A nanobody against a Bacillus DUF5659 protein

A phenylalanine, flanked by two others on the same strand, is the most distinctive residue of the surface we are looking at. It belongs to our target, a small DUF5659 domain-containing protein from Bacillus.

The target sequence is: MNKKNDWFVKKQEKFFFCYSEKIASFLIEEKGLSFITEAFSLHGHKFVLFETSEQLDKALKEYQQMKN

Our starting nanobody is: DVQLVESGGGLVQAGGSLRVSCAASGRTSSIATMGWFRQAPGKEREFVAAINGIEGITYYADSVKGRFTISRDSAKNTVYLQMNSLKPEDTAVYYCAASGDLTLNRRYFGLLVDYWGQGTQVTVSS

The two are predicted to dock like this:
Amino acid sequence: MNKKNDWFVKKQEKFFFCYSEKIASFLIEEKGLSFITEAFSLHGHKFVLFETSEQLDKALKEYQQMKN
Amino acid sequence: DVQLVESGGGLVQAGGSLRVSCAASGRTSSIATMGWFRQAPGKEREFVAAINGIEGITYYADSVKGRFTISRDSAKNTVYLQMNSLKPEDTAVYYCAASGDLTLNRRYFGLLVDYWGQGTQVTVSS
Repeated sequence: MNKKNDWFVKKQEKFFFCYSEKIASFLIEEKGLSFITEAFSLHGHKFVLFETSEQLDKALKEYQQMKN
Repeated sequence: DVQLVESGGGLVQAGGSLRVSCAASGRTSSIATMGWFRQAPGKEREFVAAINGIEGITYYADSVKGRFTISRDSAKNTVYLQMNSLKPEDTAVYYCAASGDLTLNRRYFGLLVDYWGQGTQVTVSS
């Protein structure tokens, strides 16, 4: 039983752990989304934490379309 | 920049097992997450499994949980999908996918894929 992995999967469905400064800046500065916190993972990776939402879905779709 | 090459597809009887592989080459240091999607005839491409660079955390579609296992050989930049207890509905072209973004979760992974492989056919006969 992989309880630790199951917990992370459930959290990733409700929360978006954004490790990309470029994506986080776009979401906050261009799209005006609120974030929950900024933190470091246990392995030292900085992330910005967002709650998943229809607004986040739309913003990330726009980001991907602009990526190229 | 990055090339993904799948292998290991084939024909297998229902209840059987098969392992597919995806080797990444080129600028592989830009890859943080790798995974698998599949597309059956007449259907849209759907998420199967992914593994990220944070402690090898794995994600699975509900339809494959408990039957499929994704793993990574970091020394070779290769991911594997071990498919057990195969069903005819698992028949599809399996595509390797990669993203340079550690921010992926299964809700958004397909949206943020940077590189796709050409696919490998898996056919499960009854």

Numbering runs sequentially along each chain. All structures and binding effects here come from prediction, and none has been measured. Each step mutates the best design so far, which we call the template. The starting design has no reliably predicted binding position.

We begin with I57E in CDR2, which ranks about the same. Trading a hydrocarbon side chain for an acid leaves the nanobody's placement uncertain, and the template stands.

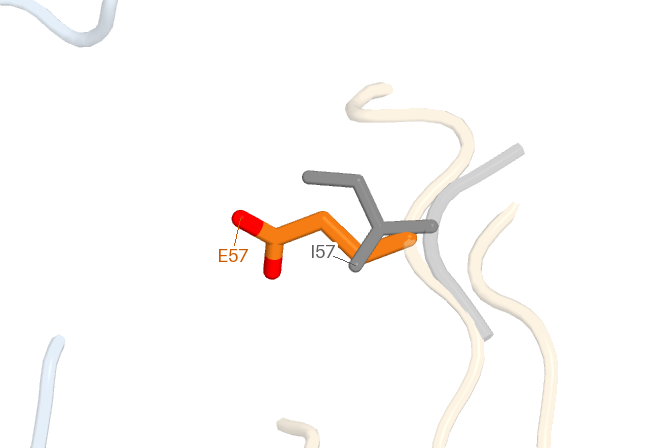
I57E, with the old binder laid onto the new pose, the old side chain gray and the new one orange; target residues, blue in close-ups, are too distant to be drawn. Dashes in these pictures mark polar contacts in a single prediction; the text counts only contacts that most of the models share.

Next comes T103V/L111Y in CDR3, and the calculation shows no real preference. Removing one hydroxyl and adding an aromatic ring yields no dependable complex, so neither mutation is kept.

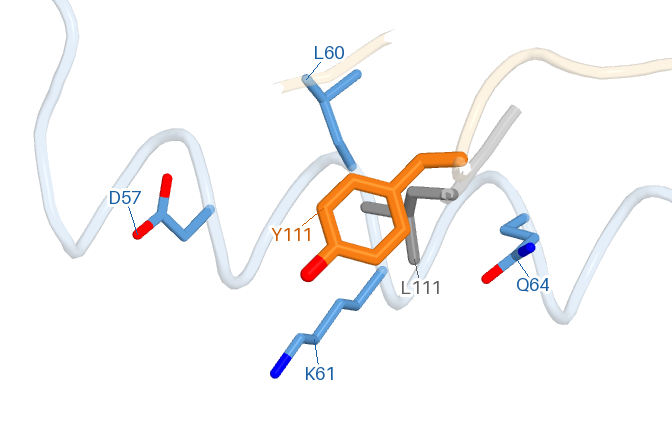
L111Y with target Asp57, Leu60, Lys61 and Gln64.

E55K/R107I, spanning CDR2 and CDR3, leaves the ranking essentially unchanged. With one charge reversed and another removed, there are still no trustworthy contacts, and we keep the starting template.

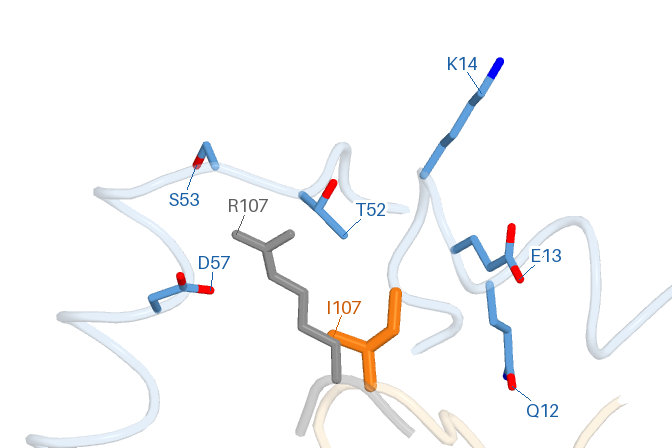
R107I with target Glu13, Thr52 and Asp57.

With L102G/R106S in CDR3, the design is predicted to bind more tightly. A defined complex appears, in which Gly102 grazes the target's Tyr19 and Ser106 hydrogen-bonds to its Glu13. Shedding bulk may let the loop settle against the target, though we cannot separate the two mutations. This becomes the template.

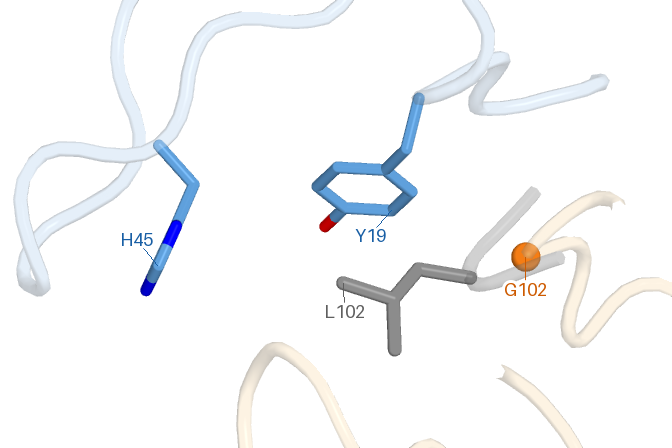
L102G with target Tyr19 and His45.

T103L/V113I, also in CDR3, ranks worse. In the template, Thr103 rests against the target's Phe16, and the Val113 backbone hydrogen-bonds to its Gln64. With the larger aliphatic pair, the placement becomes uncertain again. The contacts do not tell us why, and we drop both.

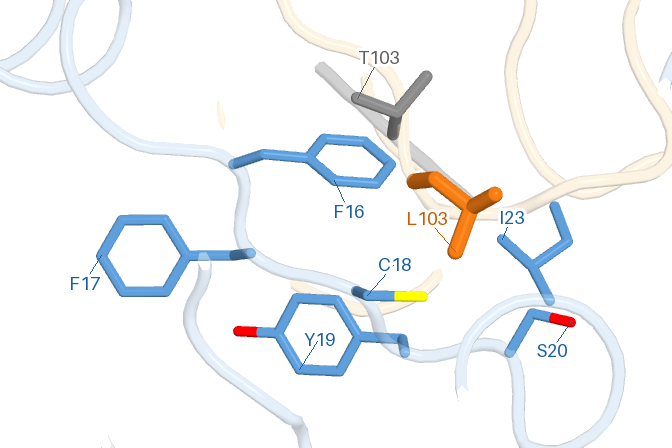
T103L with target Phe16, Phe17 and Ile23.

The calculation disfavors I54G/L112F. Ile54, in CDR2, lies against the target's Tyr19 and His45, while Leu112, in CDR3, meets its Phe16 and Leu60. The mutant has no reliable binding position and is set aside. Glycine removes a hydrophobic surface and phenylalanine may fit poorly in leucine's place, so either could be responsible.

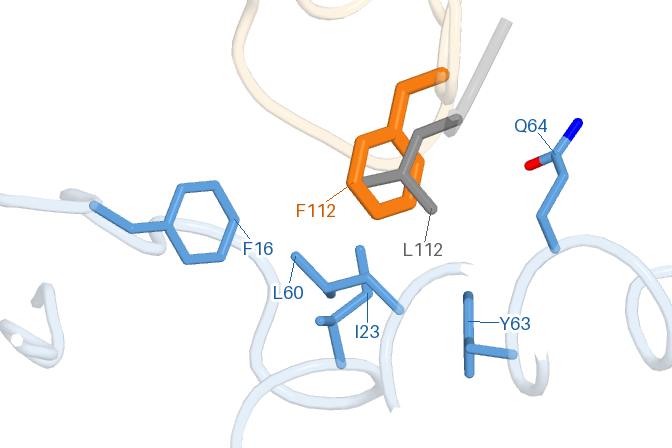
L112F with target Phe16, Ile23 and Leu60.

Y108H/L112T in CDR3 is expected to be a far weaker binder. The template's Tyr108 nestles among target residues Phe16, Thr52, Leu56, Asp57 and Leu60, hydrogen-bonding to Asp57 and the Ser53 backbone. Histidine has a shorter reach, and threonine offers less hydrophobic surface than Leu112. The defined complex is lost, plausibly because both mutations weaken the same patch, and the template stays.

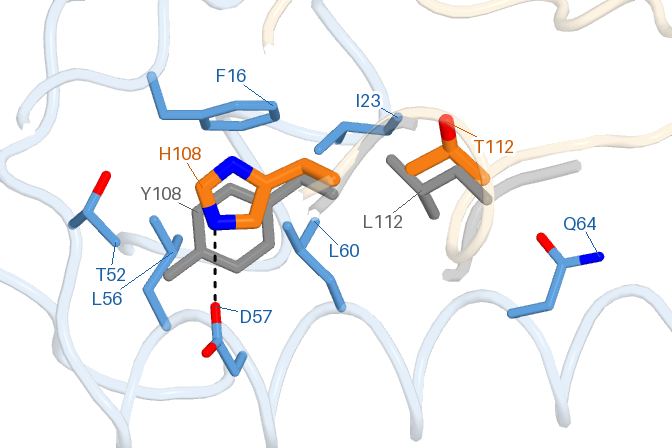
Y108H/L112T with target Phe16, Thr52, Leu56, Asp57 and Leu60.

T103K, on its own in CDR3, ranks far worse and is rejected. Where threonine touched the target's Phe16, lysine leaves the whole arrangement in doubt. I infer that a long, charged side chain is poorly tolerated at this hydrophobic contact.

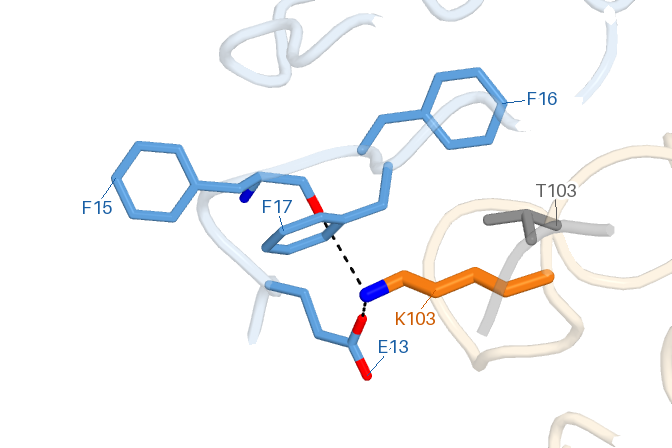
T103K with target Phe15, Phe16 and Phe17.

For I57W in CDR2, the predicted binding hardly changes. Tryptophan keeps isoleucine's contact with the target's Phe8 and adds a hydrogen bond to its Asn5. Elsewhere, binder Asn105 gains contact with target Gln12, but Ile54 loses its backbone hydrogen bond to target His45, and Leu112 leaves target Leu60. Gains and losses seem to cancel, and we keep isoleucine.

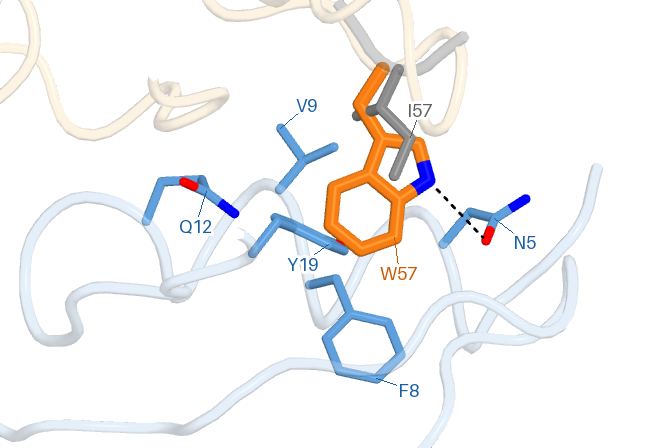
I57W with target Asn5 and Phe8.

Now take N105Q/L111Y in CDR3, which is predicted to bind more weakly. Asn105 hydrogen-bonds to the target backbone at Gln12, Glu13 and Phe15, and Leu111 leans on the target's Lys61. The mutant cannot be placed with confidence. Glutamine may overreach those backbone partners, or tyrosine may fit badly, and neither is retained.

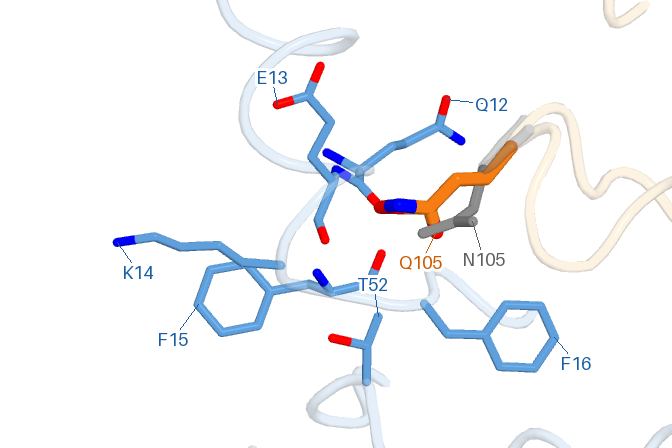
N105Q with target Gln12, Glu13 and Phe15.

With D101E/T103F in CDR3, the modelled interface improves greatly. Asp101 already touched the target's Ile23 and formed a salt bridge with its Lys67. The longer glutamate keeps both and reaches target Ser20 and Tyr63 with hydrogen bonds. Phe103 takes over the contact with target Phe16, now offering an aromatic ring.

The binder's Gly102 also gains backbone-to-backbone hydrogen bonds with target Tyr19 and Ser20. These gains apparently outweigh a few lost contacts and the approach of binder Asp62 to the like-charged target Glu13. The credit belongs to the pair, which enters the template.

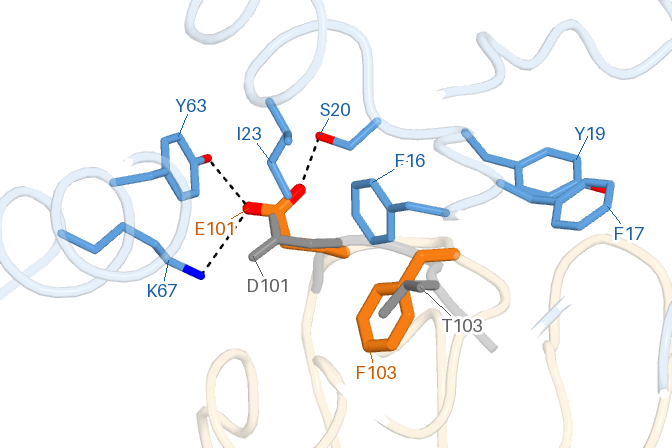
D101E/T103F with target Phe16, Ser20, Ile23, Tyr63 and Lys67.

N52L in CDR2 is favored by the calculation. Asparagine only brushed the target's Tyr19, whereas leucine sits against it, probably because a nonpolar side chain suits that ring. Nearby, binder Glu55 exchanges a hydrogen bond to target Tyr19 for one to His45. We carry leucine forward.

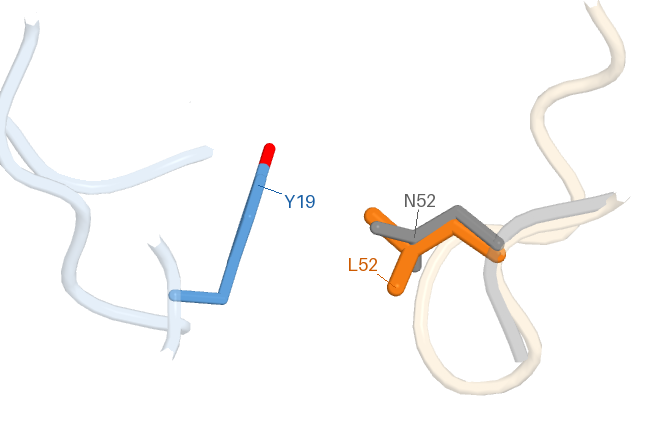
N52L with target Tyr19.

I54T/I57L in CDR2 ranks worse. Ile54 covered the target's Tyr19 and His45, but the smaller, more polar threonine only skims His43 and His45. Position 57 remains at the edge of target Tyr19 with either side chain. The lost packing at 54 is the likelier cause, and the template holds.

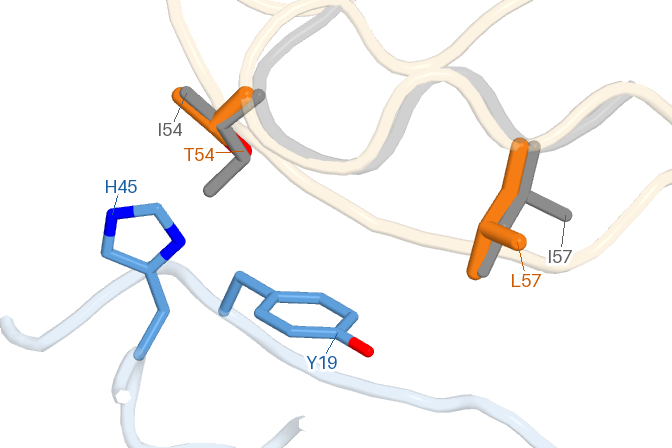
I54T/I57L with target Tyr19 and His45.

I54L/L104W, in CDR2 and CDR3, is expected to be a weaker binder. Leu54 still meets the target's His45, and Trp104 retains both packing and backbone pairing with its Phe17. However, both positions lose contact with target Tyr19, which suggests that shape matters as well as hydrophobicity. We keep neither.

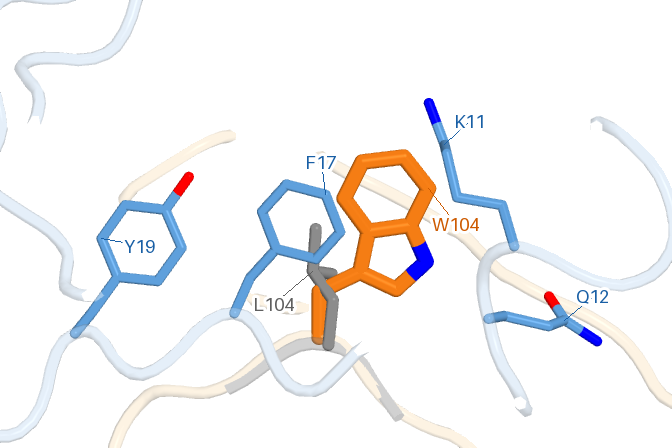
L104W with target Phe17 and Tyr19.

Under G102I/S106K in CDR3, the modelled interface deteriorates sharply. Ile102 preserves the backbone bonds to target Tyr19 and Ser20 and even adds packing against Tyr19, while Lys106, like serine, makes only glancing contacts. But binder Leu52 loses target Tyr19, Arg107 loses Thr52, and Tyr108 loses its bond to the Ser53 backbone. The added bulk may displace these neighbors, and the pair is discarded.

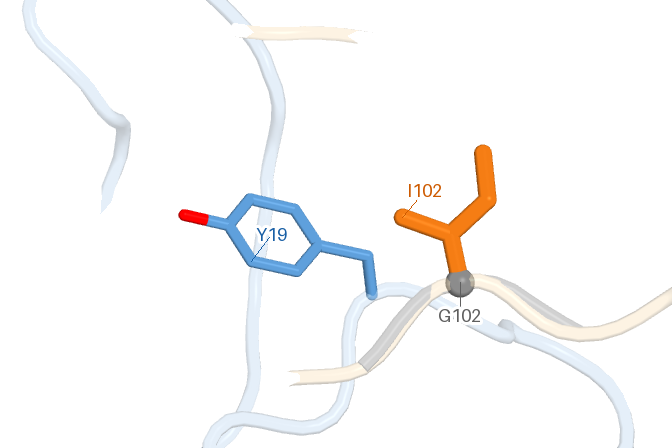
G102I with target Tyr19.

L52E/I54R in CDR2 is predicted to bind more weakly. Glu52 hardly reaches the target's Tyr19, and Arg54 touches its His45 but gives up Tyr19. Charged groups seem poor replacements for the hydrophobic cover on that ring, so the template is unchanged.

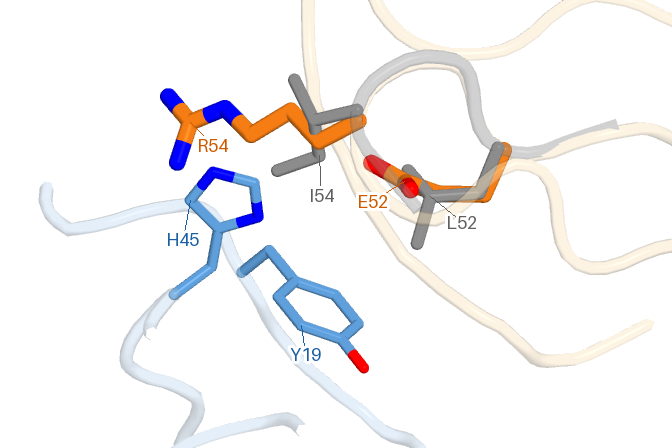
L52E/I54R with target Tyr19 and His45.

I57N/E101L, in CDR2 and CDR3, ranks far worse and is not adopted. Position 57 loses only a marginal contact with target Tyr19. Leu101 still touches the target's Tyr63, but forfeits the hydrogen bonds to Ser20 and Tyr63, the packing against Ser20 and Ile23, and the salt bridge to Lys67. Losing the carboxylate probably explains most of the drop.

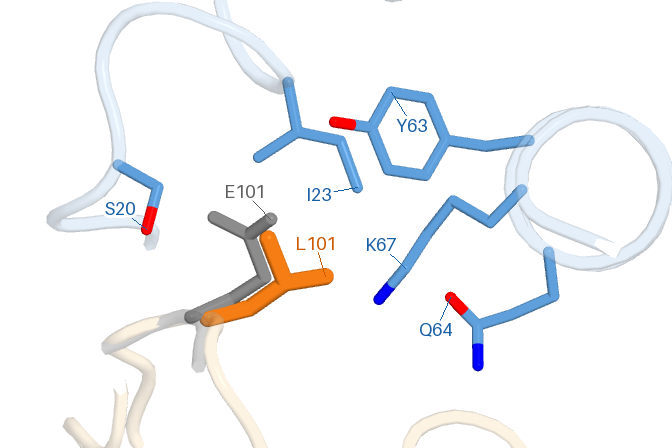
E101L with target Ser20, Ile23, Tyr63 and Lys67.

The best design overall is therefore N52L/D101E/L102G/T103F/R106S, which has a confidently modelled interface and ranks far better than the start.

Its sequence is: DVQLVESGGGLVQAGGSLRVSCAASGRTSSIATMGWFRQAPGKEREFVAAILGIEGITYYADSVKGRFTISRDSAKNTVYLQMNSLKPEDTAVYYCAASGEGFLNSRYFGLLVDYWGQGTQVTVSS

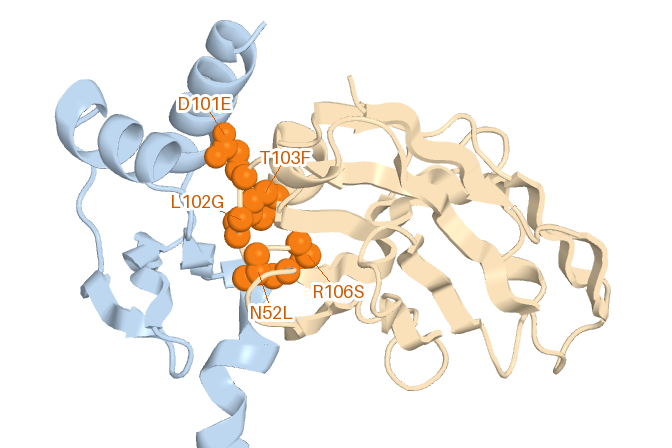
The final complex, with the target pale blue, the binder pale orange and the side chains that differ from the start as orange spheres.

So what does this target want? The predictions favor a CDR3 that surrounds the target's Phe16 with hydrophobic side chains: Phe103, Leu112 and Tyr108, whose hydroxyl can also serve the target's Asp57. They favor glutamate at 101, long enough to join target Ser20, Tyr63 and Lys67. Gly102, Leu104 and Asn105 hydrogen-bond to the target's backbone, and small residues are preferred at 102 and 106. At the rim, binder Arg107 and Asp114 form salt bridges with target Asp57 and Lys67.

In CDR2, the predictions favor Leu52 and Ile54, which join Leu104 against the target's Tyr19, with Glu55 supplying hydrogen bonds beside them. No substitution at 57 shows an advantage. The calculations argue against lysine at 103 and, less directly because those mutations came in pairs, against removing the acid at 101, shrinking Tyr108, reshaping Leu112, adding bulk at 102 and 106, or replacing the hydrophobic contacts to Tyr19 with polar or charged groups.